Student: The target is lactoferrin binding protein from Campylobacter: MKKSLLFVALCAFAGQLAAAEMPAACEEYKKVSYDFIDSMAKQAQAQGKKDFDVAATKKEFEADYASIKKMSKEEQESTCNQGIAEVKELENMLKMMGSIK

The starting antibody Fv is: VH: QVQLQESGPGLVKPSETLSLTCTVSGYRVIEFTPVGWIRQPPGKGLEWIGSILYPVNETYNPSLKTRVTISVDTSKNQFSLKLSSVTAADTAVYYCARERPITDEDGDSFDVIFYIWGQGTMVTVSS VL: QSALTQPPSASGSPGQSVTISCTGTSSDVGRYNLISWYQQHPGKAPKLMIYEDSKRPSGVPDRFSGSKSGNTASLTVSGLQAEDEADYYCSSSTNSMDAVFGGGTKLTVL

The predicted pose of the binder on its target:
Amino acid sequence: MKKSLLFVALCAFAGQLAAAEMPAACEEYKKVSYDFIDSMAKQAQAQGKKDFDVAATKKEFEADYASIKKMSKEEQESTCNQGIAEVKELENMLKMMGSIK
Amino acid sequence: QVQLQESGPGLVKPSETLSLTCTVSGYRVIEFTPVGWIRQPPGKGLEWIGSILYPVNETYNPSLKTRVTISVDTSKNQFSLKLSSVTAADTAVYYCARERPITDEDGDSFDVIFYIWGQGTMVTVSS
Amino acid sequence: QSALTQPPSASGSPGQSVTISCTGTSSDVGRYNLISWYQQHPGKAPKLMIYEDSKRPSGVPDRFSGSKSGNTASLTVSGLQAEDEADYYCSSSTNSMDAVFGGGTKLTVL
Repeated sequence: MKKSLLFVALCAFAGQLAAAEMPAACEEYKKVSYDFIDSMAKQAQAQGKKDFDVAATKKEFEADYASIKKMSKEEQESTCNQGIAEVKELENMLKMMGSIK
Repeated sequence: QVQLQESGPGLVKPSETLSLTCTVSGYRVIEFTPVGWIRQPPGKGLEWIGSILYPVNETYNPSLKTRVTISVDTSKNQFSLKLSSVTAADTAVYYCARERPITDEDGDSFDVIFYIWGQGTMVTVSS
Repeated sequence: QSALTQPPSASGSPGQSVTISCTGTSSDVGRYNLISWYQQHPGKAPKLMIYEDSKRPSGVPDRFSGSKSGNTASLTVSGLQAEDEADYYCSSSTNSMDAVFGGGTKLTVL
């Protein structure tokens, strides 16, 4: 059963990527995740919440991302596509609520 | 693979503050997903207490809002509940839950579902 | 006040079907765009059975089905089995993440 990167603990075999490259979906997943973290940081600053640590949050994302690198190429693409969908769903929810721009 | 575990004192005196912690294992879920607290008095139904998507959003049941705070400690993969000025009516099993937004097919609205729950912890308010 | 009203009990014999209703008030129709259902056995945490009115999570048997018409949602349990004896809760949330649970229905398998 495949699981989202936001919700998945993985026993994945390390995948060998040509030129150490992740599927394009995984580069997109990283981009949308970083953009989402930045949006949350902007909203946290506007609310006066100075204890939100963007750098630490991105570092924790990188740890999760590193576990994707250990998956097969097929699992990487599926997991990253699911991750994109979930980040977009969270982003849409927060925009509907007026909690981010 | 994601697991939630509640912890805290099982007995709290009236007028004091109930304090519980939910530890998340498996994934680092706190940055990207709403989490929340639900309680159930003995023999009664489920009551939503509040939800947080740290750091941008927190919402609380209006009946508890003046007494409740949910907070997040990302360094420990934990979130917590504080409920002040407790009475016997606050005696309940307390659950933490991981939440997920679900958007309708048209993308016009959403619901938030409680798809992963902790085991629950009984808190008794008594002298 | 927002409320989801469920009958306090329901019952059926093994192999039969039972339907549990969940009704929002007319003043709250827009607040119940999507309904979810939870099953709870005694001493256990609730388990998500239905989301988005009629969808089942992986691992939930297809004898559990959900529907919604107007401001009333229904959970139908067909082919009743002894393990279906539990409490069932409907739930919905607003676009502000405010959530509400129905009062619960105790399902007895006779």

Where do they meet?

Tutor: On a mostly helical surface, where hydrophobic residues such as M40, L90, M93, M96 and M97 lie alongside acidic E60, D64, E86 and E89. Every structure and binding outcome here is computed, not measured. Antibody residues carry HC or LC for heavy or light chain, numbered sequentially along each; unprefixed residues are the target's.

Student: What about HC P55→V + HC R100→S + HC F110→Y? The proline contacts M40, A44, K49 and F52, the arginine grazes E86 and E89, and the phenylalanine covers M93, M96 and M97.

Tutor: This candidate is predicted to bind more weakly, so the starting design remains the current lead. Its pose is too uncertain to explain why.

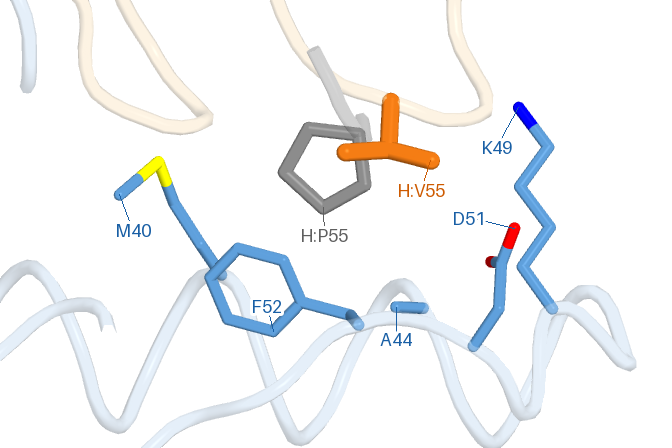
HC P55→V overlaid on the earlier pose near M40, K49 and F52, with the old side chain gray, the new orange and target residues blue. Throughout, dashed lines are the polar contacts of just the one model drawn; the text goes by what most predictions agree on, which may be fewer bonds.

Student: And HC D108→E + LC S96→Y? The originals just brush M96 and M97, respectively.

Tutor: The pair is predicted to be harmless, but isn't kept. LC Y96 rests against both methionines, while the pose shifts and HC F110 loses M93, perhaps cancelling the gain.

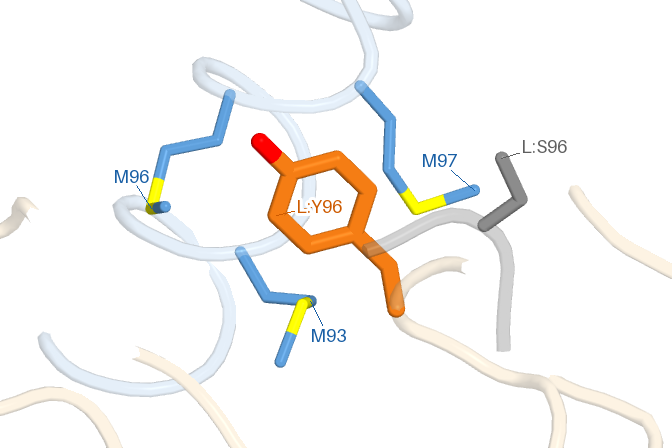
LC S96→Y beside target M93, M96 and M97.

Student: What of HC F32→R + HC N57→V? The phenylalanine lies against F36, I37 and F61, the asparagine against M97.

Tutor: They are expected to enhance affinity, and both enter the current lead. In a shifted pose, HC R32 forms a salt bridge with D64, and HC V57 retains M97. Charge pairing or a greasier partner for methionine could be responsible.

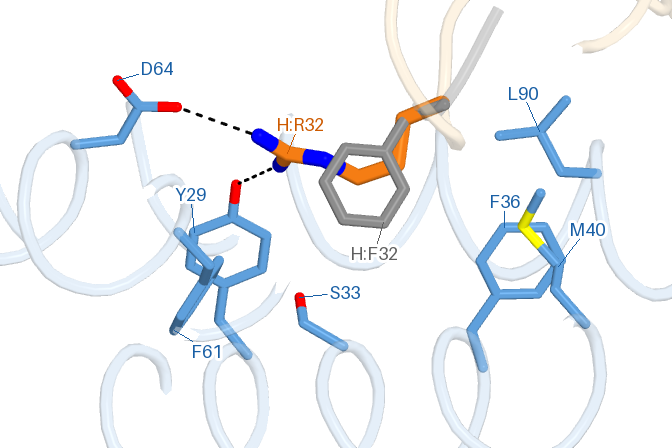
HC F32→R among F36, F61 and D64.

Student: How about HC I30→H + HC V57→Y? The isoleucine skims E60, and the valine meets M97.

Tutor: Predicted binding is far weaker. HC H30 hardly reaches D64, and HC Y57 still meets M97. Tyrosine may be too bulky, but the contacts don't explain such a drop.

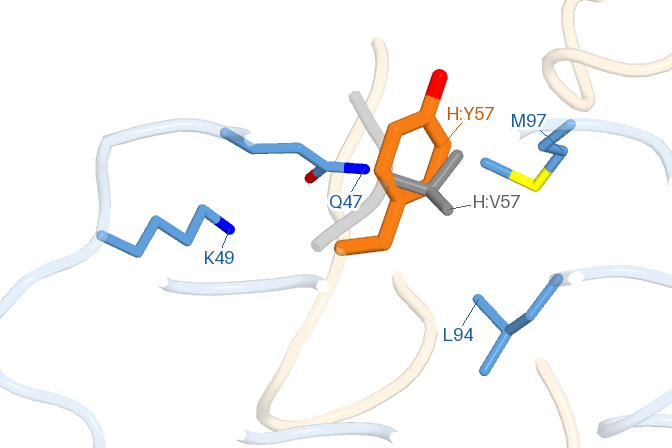
HC V57→Y near Q47, L94 and M97.

Student: And HC V29→N + HC V57→I + HC T103→F? HC V29 has no stable partner, HC V57 touches M97, and the threonine hydrogen-bonds to E89 and N92.

Tutor: This candidate is predicted to bind far more tightly and becomes the current lead. HC F103 spreads across E89, N92, M93 and M96, HC I57 keeps M97, and HC N29 grazes E60 and D64. Elsewhere, HC R32 gains I37 and F61, and HC R28 gains a backbone hydrogen bond with D64. Covering methionines with a ring plausibly outweighs the lost hydrogen bonds, though no mutation is isolated.

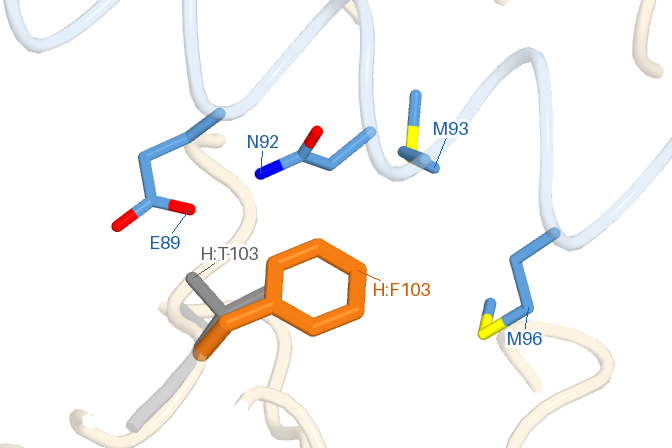
HC T103→F with E89, N92, M93 and M96.

Student: What about HC E31→T + HC V56→F + HC F103→V? The glutamate touches T57 near like-charged E60, the valine contacts Q43, A44, Q47 and L94, and the ring covers the patch just described.

Tutor: Together they are predicted to be harmful. HC V103 retains only N92 and M96, HC F56 meets M40, Q43 and A44, and HC T31 makes glancing contacts. Reduced coverage and lost backbone hydrogen bonds with Q47 and K49 may both matter.

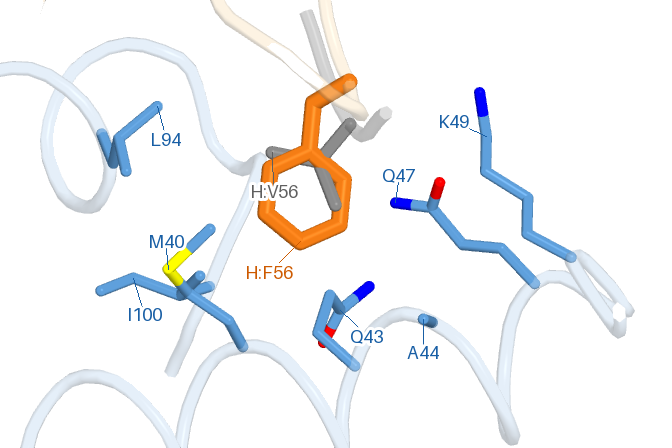
HC V56→F near M40, Q43, A44 and Q47.

Student: And HC Y27→V + HC Y115→S? The first tyrosine leans on M71; the second hydrogen-bonds to E86.

Tutor: These are expected to reduce affinity. Neither replacement holds a target contact, probably because both are too short, and HC R32 loses I37 and F61.

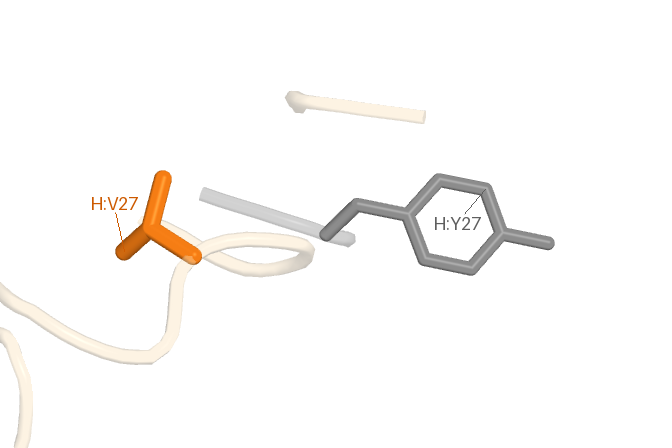
HC Y27→V, with the old binder overlaid on the new pose and no target residue close enough to draw.

Student: What happens with HC E99→Q + LC M97→F? The glutamate has no lasting contact, and the methionine touches target M93.

Tutor: Predicted affinity is about the same, so the current lead stays. HC Q99 remains unengaged. LC F97 adds target M97, but LC N95 loses M96, possibly an even trade.

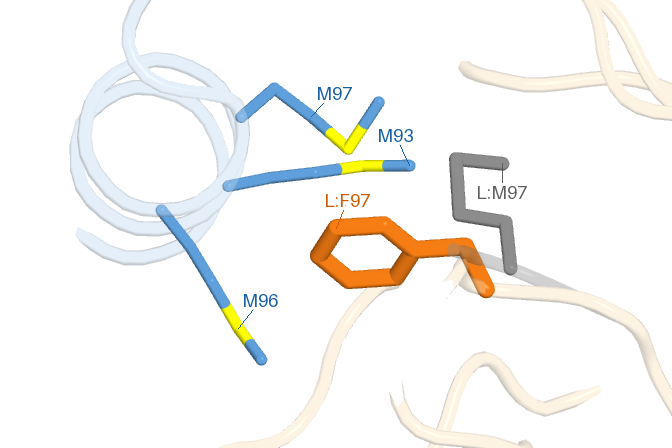
LC M97→F beside target M93, M96 and M97.

Student: How about HC P55→K + HC F103→T? The proline meets F52 and has a backbone hydrogen bond with K49; the ring spans E89, N92, M93 and M96.

Tutor: The candidate is predicted to bind far more weakly. The pose moves, leaving HC K55 just brushing K49 and HC T103 just brushing M96. Lysine near lysine, a less rigid loop and the missing ring could all contribute.

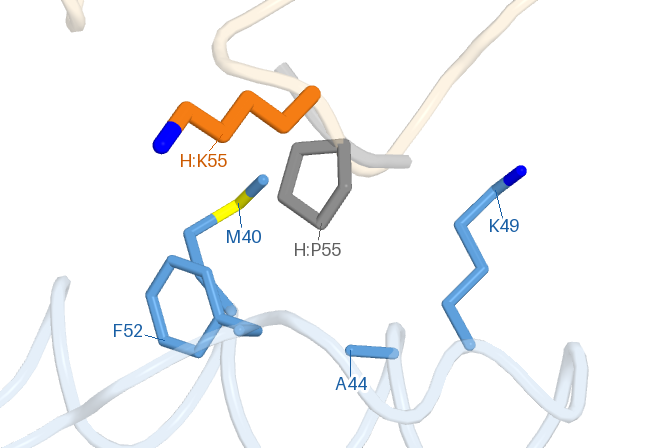
HC P55→K near M40, A44, K49 and F52.

Student: And HC Y54→L + HC R98→L? The tyrosine skims M40 and F52, while the arginine makes a salt bridge with E86.

Tutor: A large loss of affinity is expected. HC L54 keeps those faint contacts, but the E86 bridge disappears, as does the hydrogen bond between HC R28 and D64. Losing these polar links may explain part of it.

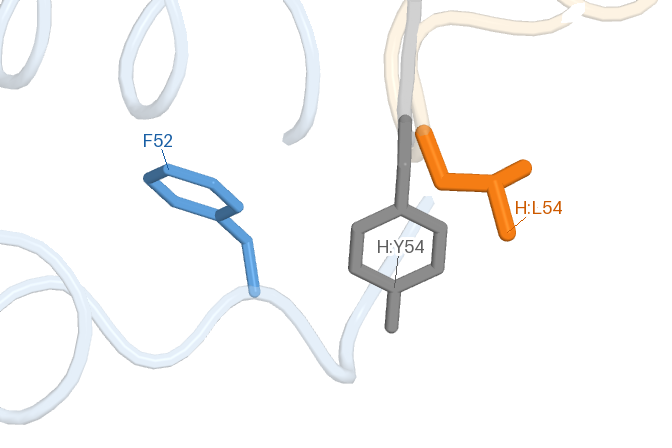
HC Y54→L beside F52.

Student: What of HC Y27→F + HC R28→I + HC R32→M? The tyrosine touches M71, both arginines engage D64, and HC R32 also lies along I37, T57 and F61.

Tutor: The combination is predicted to be harmful. HC F27 contacts S67 and M71, HC M32 nestles among S33, F36, I37 and V87, and HC I28 scarcely reaches D64. Nonpolar contact apparently cannot replace the bonds to that aspartate.

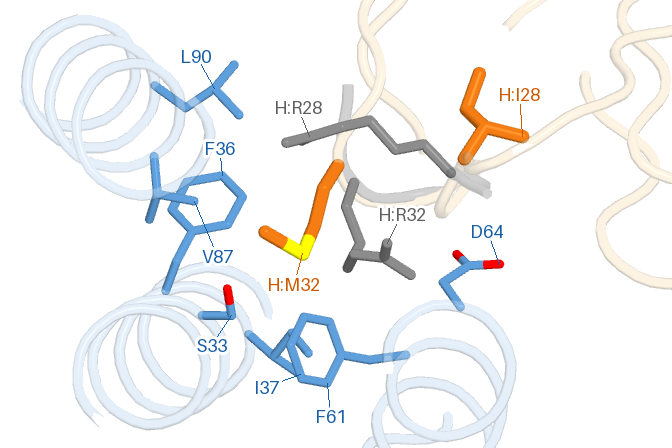
HC R32→M + HC R28→I with F36, I37, D64 and V87.

Student: And HC I57→M + HC P101→N? The isoleucine meets M97; the proline sits on E89, L90 and M93.

Tutor: Weaker binding is predicted. HC M57 adds M93, but HC N101 keeps only M93, HC F103 and HC F110 both lose it, and the E86 bridge breaks. Proline may hold this loop in a useful shape.

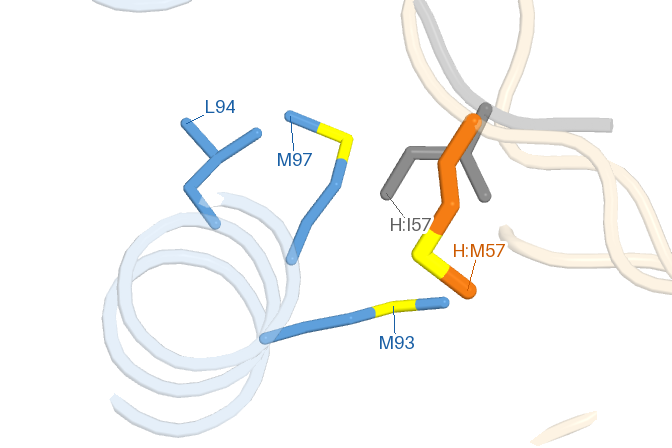
HC I57→M near M93, L94 and M97.

Student: What about HC Y54→F + HC T59→V + LC N95→T? The tyrosine grazes M40 and F52, the threonine grazes M97, and the asparagine rests on M96.

Tutor: They are predicted to be harmless, though not carried forward. HC F54 meets D51, HC V59 still grazes M97, and LC T95 trades M96 for a light touch on I100. These seem to be modest changes at the rim.

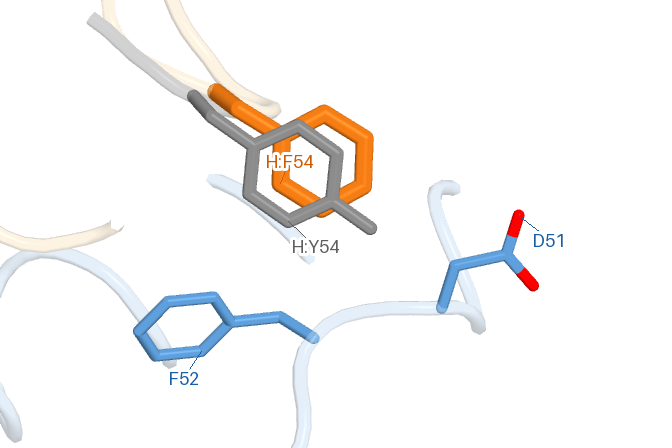
HC Y54→F beside D51 and F52.

Student: And HC Y27→T + HC T33→V? The tyrosine contacts M71, and the threonine brushes E86 and L90.

Tutor: Expected affinity hardly moves, and the current lead stands. HC T27 hydrogen-bonds to D64, while HC V33 skims E86. The new bond may offset the loss of the bridge from HC R98 to E86.

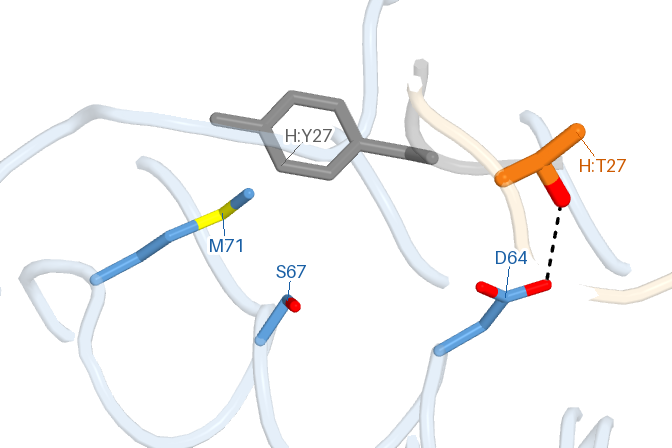
HC Y27→T near D64, S67 and M71.

Student: How about HC Y27→L + HC Y54→M + LC N95→M? HC Y27 meets M71, HC Y54 lightly touches M40 and F52, and LC N95 meets M96.

Tutor: These are expected to reduce affinity sharply. HC M54 settles against F36 and M40, and LC M95 against M96 and I100, but HC L27 disengages. The pose shifts and HC R32 loses I37 and F61, suggesting that the new contacts cost the overall fit.

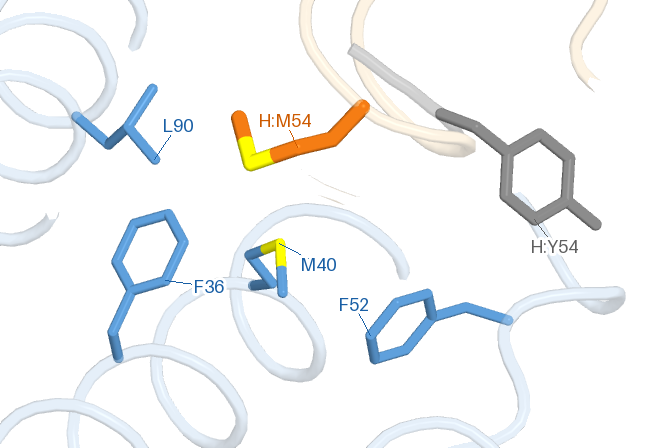
HC Y54→M among F36, M40, F52 and L90.

Student: And HC E31→S + HC V112→L? The glutamate lies against T57, close to E60; the valine has no persistent target contact.

Tutor: The pair is predicted to be helpful and joins the current lead. HC S31 lightly touches M40, T57 and E60, while HC L112 stays unengaged. Relief of repulsion from E60 is plausible but not isolated. Threonine also removes that charge in an earlier, losing candidate, where the accompanying mutations may mask a benefit.

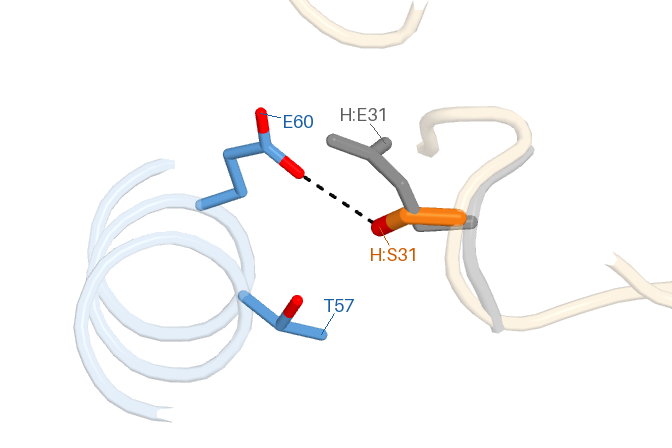
HC E31→S beside T57 and E60.

Student: Which design is best overall?

Tutor: The one carrying HC V29→N + HC E31→S + HC F32→R + HC N57→I + HC T103→F + HC V112→L, predicted to bind far more tightly than the start: VH: QVQLQESGPGLVKPSETLSLTCTVSGYRNISRTPVGWIRQPPGKGLEWIGSILYPVIETYNPSLKTRVTISVDTSKNQFSLKLSSVTAADTAVYYCARERPIFDEDGDSFDLIFYIWGQGTMVTVSS VL: QSALTQPPSASGSPGQSVTISCTGTSSDVGRYNLISWYQQHPGKAPKLMIYEDSKRPSGVPDRFSGSKSGNTASLTVSGLQAEDEADYYCSSSTNSMDAVFGGGTKLTVL

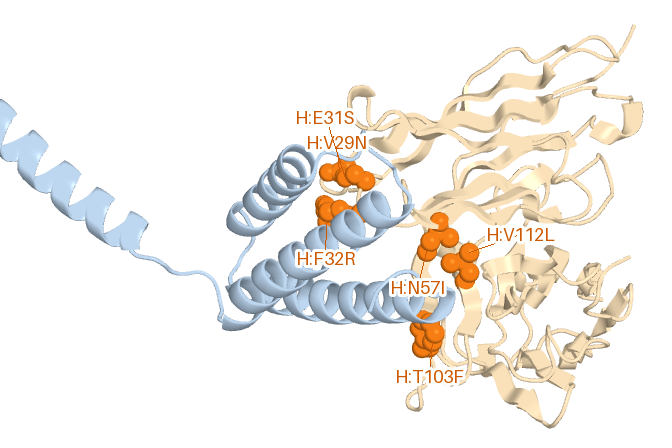
The final complex, with the target pale blue, the binder pale orange and side chains that differ from the start as orange spheres.

Student: So what does this target want?

Tutor: The predictions favor nonpolar cover around M93, M96 and M97: a ring at HC 103, proline at HC 101 and a branched aliphatic residue at HC 57. Near acidic E60 and D64, they favor arginines at HC 28 and HC 32 and a small neutral residue at HC 31. They also favor keeping HC R98, along with HC P55 and HC V56 and their backbone hydrogen bonds.

They disfavor shrinking HC 103, replacing those arginines with hydrophobic residues, and placing lysine at HC 55 or tyrosine at HC 57. Because every candidate combines mutations, each single-position preference remains an inference.